What makes a better minibinder for ThiS

An isoleucine near the tail of ThiS, a sulfur carrier protein from Methylophaga, stands out in this binding site. It sits in a loop, and side chains from neighbouring strands of an 80-residue minibinder gather around it.

The target sequence: MQAESIQPISLILNEQPVETTNFNLQVFLAEHSWTEGRFVVVINDNIIAKSAHPTYQLSAGDRIDVLSPISGG

The starting binder: GRIIIRLDDPAITRAIVDPLPLGYAKLRVESPNARPLYILVNTSLPKKTITEDRVFDGRRYRFEFVIDNGDLTVNITRLQ

Computed backbone of the complex, before any changes:
Amino acid sequence: MQAESIQPISLILNEQPVETTNFNLQVFLAEHSWTEGRFVVVINDNIIAKSAHPTYQLSAGDRIDVLSPISGG
Amino acid sequence: GRIIIRLDDPAITRAIVDPLPLGYAKLRVESPNARPLYILVNTSLPKKTITEDRVFDGRRYRFEFVIDNGDLTVNITRLQ
Repeated sequence: MQAESIQPISLILNEQPVETTNFNLQVFLAEHSWTEGRFVVVINDNIIAKSAHPTYQLSAGDRIDVLSPISGG
Repeated sequence: GRIIIRLDDPAITRAIVDPLPLGYAKLRVESPNARPLYILVNTSLPKKTITEDRVFDGRRYRFEFVIDNGDLTVNITRLQ
């Protein structure tokens, strides 16, 4: 049997190594149950606006922090 | 800026603040056998105190963020 495959990429999510074949940020967040509620995404120390999530493409080695803002923020 | 973290519950094994761009910071709160709690804080606000309660690892905590132009004090108090 020969695998026809999208090769997974390795990245860091909240300081844990993960592998994914979901390179779209919005799809990746949904894979990890980040679909609702108030959260902020920071990738490689850059805040990624929620409006950019549907079009942001992840790369191998990306460091992703998903953070809960304090009230009013 | 100066960062001070005070906590009253030894079940929290680590609380650390890491800086981010534009005056933000990430607070990471750790407890054994639980995923860490990650909180984003804007530390560049002038003299502001923000208090909110969170459940973490089945325990209820009050988080008080005392912010003063890049200085941050975080007080974490177990409520139950």

That isoleucine is target I70. Nearby, the target offers hydrophobic V40, V42, I47 and L67, acidic E15, D45 and D65, and basic R38. All structures and outcomes here are computed, and none has been checked by experiment.

Each variant is built on and compared with the reference, meaning the best design so far. Residues belong to the binder unless marked as the target's.

1. Q: I only have budget for variants that improve binding. Does E52K qualify? A: It doesn't; predicted binding falls sharply. E52, on strand 5, rests against target I70 and hydrogen bonds to the backbone of target S71. With lysine, no reliable complex emerges. Lysine cannot accept a hydrogen bond and reverses the charge, either of which may upset this arrangement.

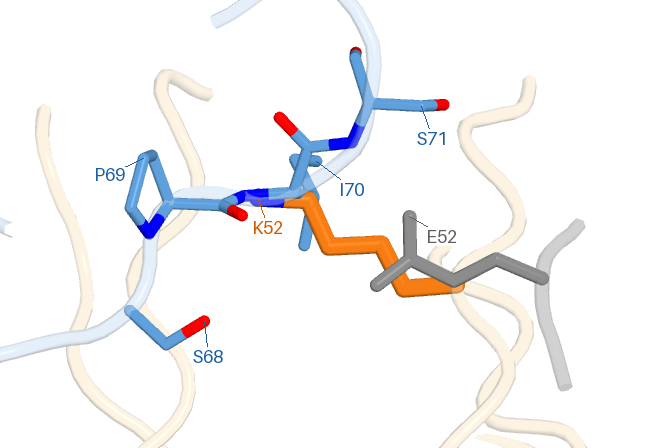
E52K laid onto the earlier pose, with the old side chain gray, the new one orange and target S68, P69, I70 and S71 blue. In every panel, a dashed line is a polar contact in that particular model; the text counts only contacts that most of the models share.

2. Q: Should I expect P21L to boost binding? A: No, expect little change. Loop residue P21 touches target D45. Leucine keeps that contact, adds a backbone hydrogen bond to it and reaches target N46. The extra contacts bring no evident benefit, so proline stays.

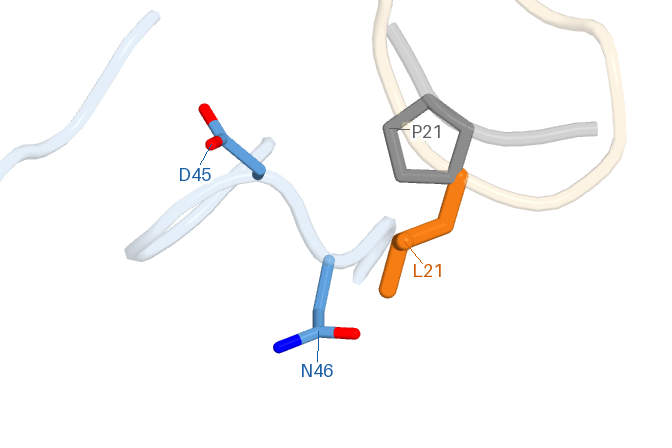
P21L beside target D45 and N46.

3. Q: If we introduce Y24V, should we expect the binder to improve? A: No, expect a decline. Y24, on strand 3, lies against target I47, and the valine variant cannot be placed with confidence. The shorter side chain probably cannot reach across the gap.

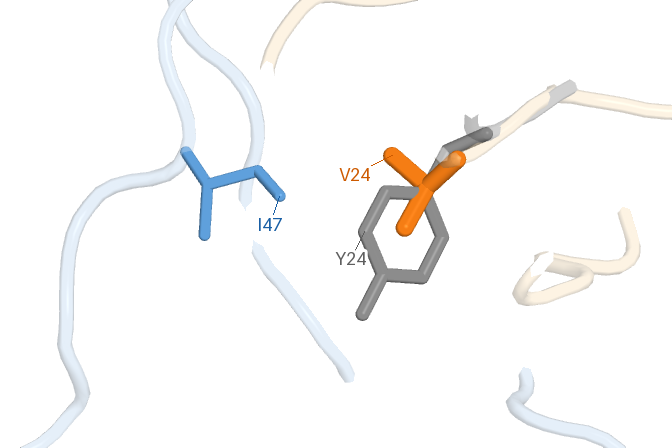
Y24V beside target I47.

4. Q: Would P21K disrupt binding to the target? A: No, predicted binding looks undisturbed. Lysine makes the contacts leucine did and also hydrogen bonds to target N46, while L40 loses its backbone bond to target I70. Position 21 seems tolerant, and the reference stands.

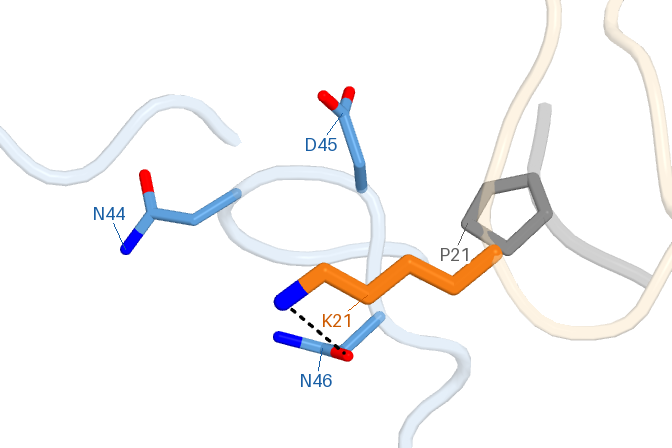
P21K with target N44, D45 and N46.

5. Q: Good or bad for binding: R28E? A: Very bad, by prediction. R28, on strand 3, forms a salt bridge with target E15. Glutamate leaves no convincing complex, plausibly because attraction becomes repulsion beside an acid that already has the binder's D18 nearby.

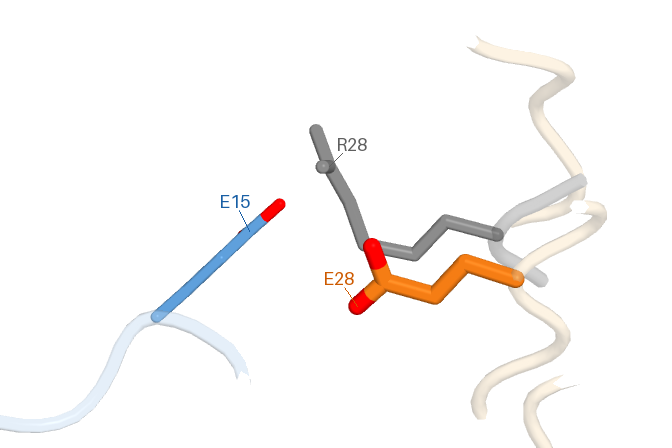
R28E near target E15.

6. Q: On a budget reserved for better binders, does L40K qualify? A: It doesn't; modelled binding goes down. L40, on strand 4, nestles against target V40 and L67 while its backbone pairs with target S68 and I70. The lysine variant's placement is uncertain, and burying a charge on this hydrophobic patch is the likely cost.

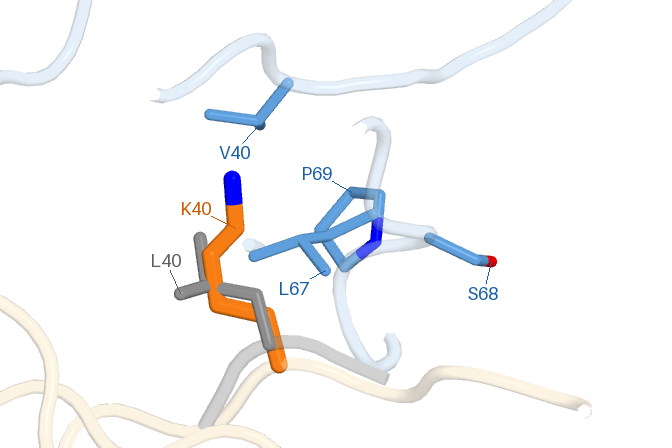
L40K laid onto the earlier pose, with target V40, L67, S68 and P69.

7. Q: Should I expect Y38N to boost binding? A: No, expect about the same. On strand 4, asparagine gives up tyrosine's packing and hydrogen bond with target N14, but still touches target L67 and pairs with the backbone of target S68. The lost contacts appear dispensable, and the reference is unchanged.

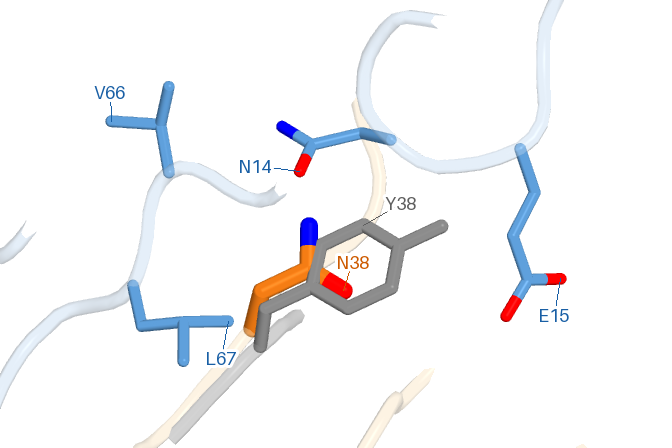
Y38N with target N14, E15, V66 and L67.

8. Q: If we introduce L20Y+E52F+R54M, should we expect improvement? A: No, expect a steep decline. In the reference, L20 on strand 2 touches target V42, while E52 and R54 on strand 5 hydrogen bond to the target's tail at S68, P69 and S71. The variant has no dependable pose. Losing those polar side chains may be responsible, but no single mutation can be blamed.

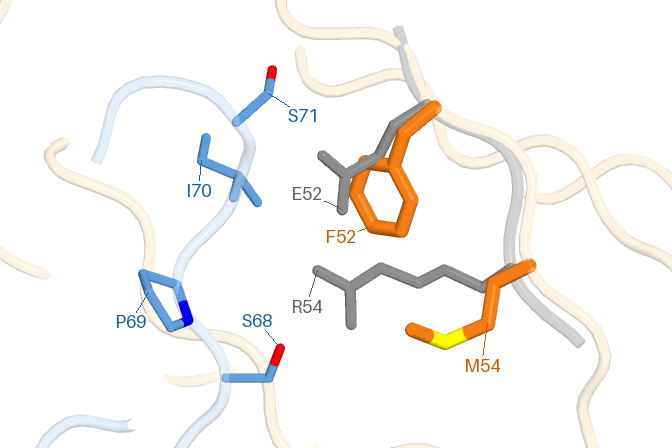
E52F and R54M laid onto the earlier pose, with target S68, P69, I70 and S71.

9. Q: Would Y38F+I50Q+E52H disrupt binding? A: Yes, severe disruption is predicted. The mutations remove Y38's hydroxyl near target N14, make I50 on strand 5 polar where it meets target I70 and S71, and replace neighbouring E52. No trustworthy complex results. A poorer seat for the target's tail is plausible, though the effects cannot be separated.

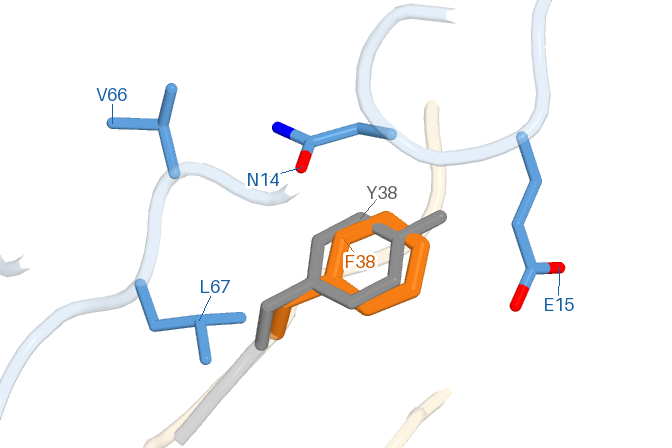
Y38F with target N14, E15, V66 and L67.

10. Q: Good or bad for binding: V41Y? A: Bad, in the prediction. V41, on strand 4, sits against target I70. With tyrosine the binding arrangement is unresolved, perhaps because the ring is too bulky for that space.

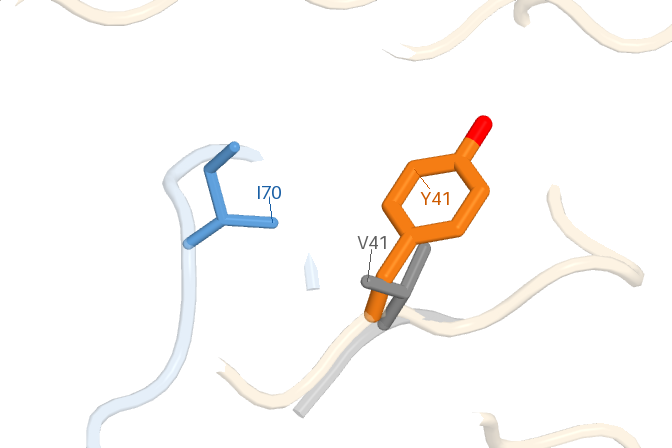
V41Y beside target I70.

11. Q: I can only pay for improvements. Does V41R qualify? A: It doesn't; computed binding drops. Arginine also gives no clear pose to replace valine's contact with target I70. Together, the two substitutions suggest that this spot suits a compact hydrophobic side chain.

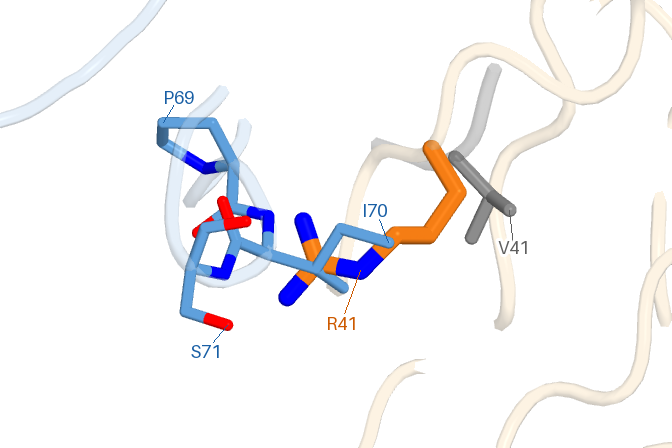
V41R laid onto the earlier pose, with target P69, I70 and S71.

12. Q: Should I expect K26V to boost binding? A: Yes, a large boost is predicted. K26, on strand 3, forms salt bridges with target E15 and D65 and touches target L67. Valine meets target I47 and L67, and the binder shifts. L20 gains target V40, and Y24 moves from target I47 to target R38 and P69. P21 leaves target D45, and Y38 loses its hydrogen bond to target N14. A small nonpolar residue seems to permit a hydrophobic fit worth more than lysine's salt bridges. This variant replaces the starting design as the reference.

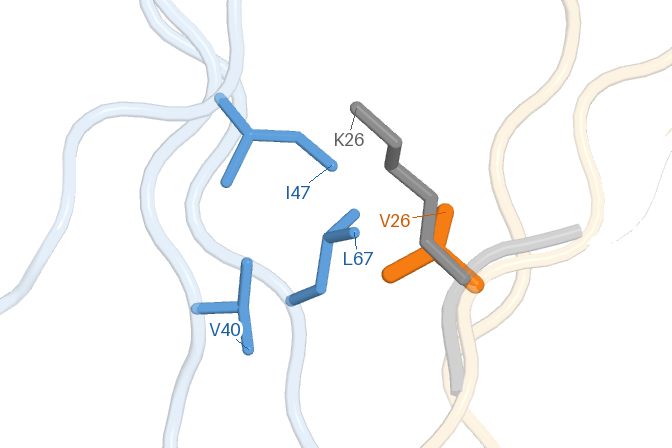
K26V with target V40, I47 and L67, the old binder laid onto the new pose.

13. Q: If we introduce Y24F+R35L+F65M, should we expect the binder to improve? A: No, expect a decline. In the shifted pose, loop residue R35 forms salt bridges with target E15, D45 and D65. Leucine loses these, keeping only contact with target R63. F24 retains its packing but cannot hydrogen bond to target R38, and M65 on strand 6 still meets target I70. Elsewhere, P36 gains a hydrogen bond to target R63, while R28 and K48 lose theirs to target D45 and G72. The salt bridges are the leading suspect, though R35L is not tested alone.

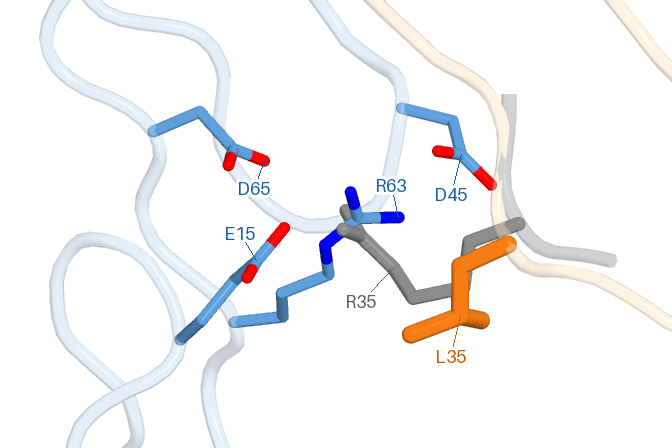
R35L with target E15, D45, R63 and D65.

14. Q: Would L22D disrupt binding to the target? A: No, it enhances predicted binding. Loop residue L22 only grazes target R38, whereas aspartate forms a salt bridge with it. The charge pairing apparently outweighs L20's lost packing against target V40. L22D joins K26V in the reference.

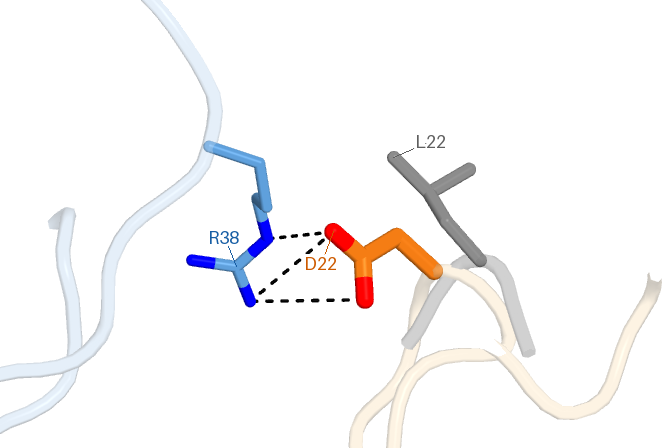
L22D beside target R38.

15. Q: Good or bad for binding: D18Y+Y38F+K48Q? A: Good, as modelled. On strand 2, D18 hardly reaches target I47, while tyrosine lies against it. F38 gives up a hydrogen bond to target D45 but extends its packing from target V42 and L67 to target D45 and I47. Q48, on strand 5, loses lysine's hold on target G72. D22 also settles against target R38, and V26 loses target L67. Better coverage of target I47 may explain the gain, but the credit belongs to the set, and all three mutations carry forward.

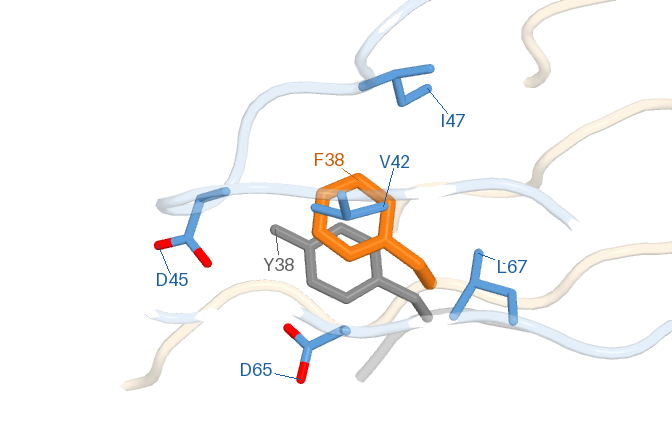
Y38F with target V42, D45, I47, D65 and L67.

16. Q: My budget covers only gains in binding. Does L20W qualify? A: It doesn't; predicted binding goes down. L20 now just brushes target R38 and V40, while tryptophan presses against target V40, I47 and A49. The added contacts do not explain the decline, though crowding is possible. Leucine stays.

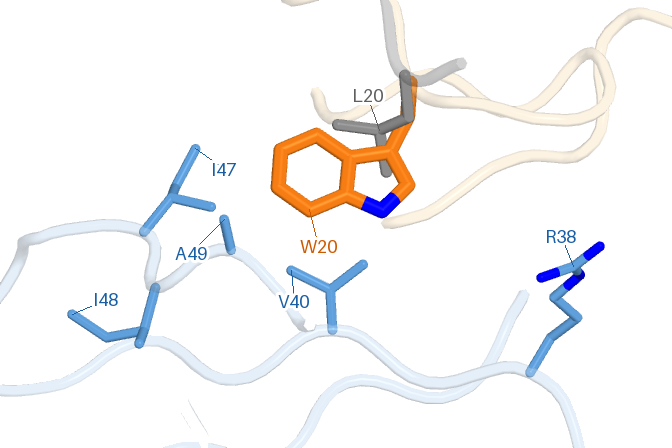
L20W with target R38, V40, I47, I48 and A49.

17. Q: Should I expect E52S to boost binding? A: No, expect no meaningful change. In this reference, E52 touches target I70 without its original hydrogen bond to target S71, and serine makes no lasting contact. Glutamate seems to contribute little in the shifted pose, but serine offers no advantage and is not kept.

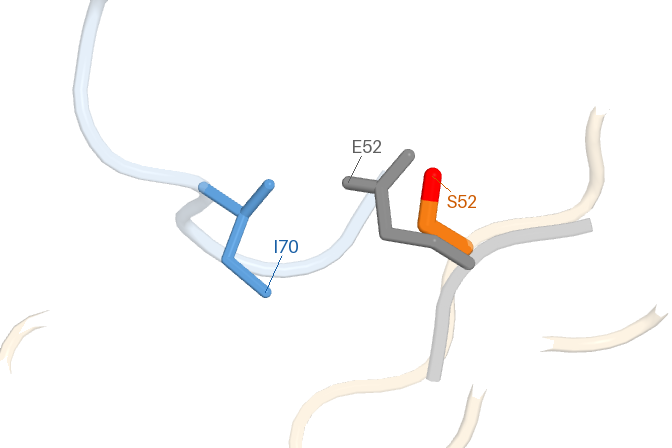
E52S beside target I70.

The best design overall is variant 15, which carries D18Y+L22D+K26V+Y38F+K48Q. It ranks far above the start, and its interface is predicted with confidence.

Its sequence: GRIIIRLDDPAITRAIVYPLPDGYAVLRVESPNARPLFILVNTSLPKQTITEDRVFDGRRYRFEFVIDNGDLTVNITRLQ

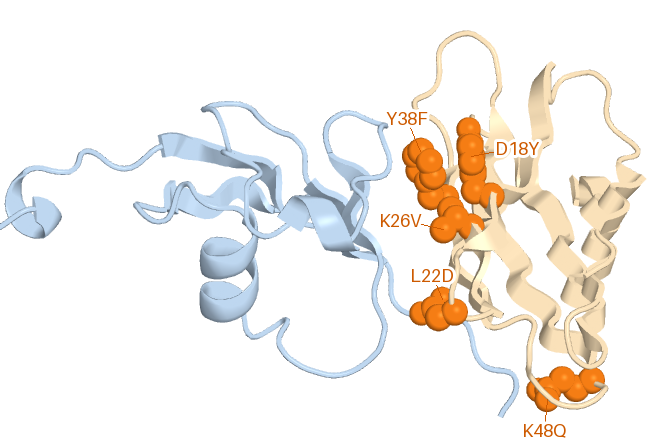
The final complex, with the target pale blue, the binder pale orange and side chains that differ from the start as orange spheres.

So what does ThiS want from a binder? The predictions favor a hydrophobic centre: small V26 against target V40 and I47, aromatic Y18 and F38 around target I47, and L40 on target V40 and L67, with its backbone bonded to target I70. That isoleucine is cradled by nonpolar I39, V41, I50 and F65.

At the rim, they favor complementary charges, with acidic D22 facing target R38 and basic R35 among target E15, D45 and D65. R28 donates a hydrogen bond to the backbone of target D45, and Y24's ring covers target R38 and P69. Position 21 looks tolerant in the starting pose, and position 52 accepts serine in the final one.

The predictions argue against lysine at 26, 40 or 52, glutamate at 28, valine at 24 and large side chains at 41, all judged against the starting design. They also disfavor tryptophan at 20, where touching more of the target does not make a better design.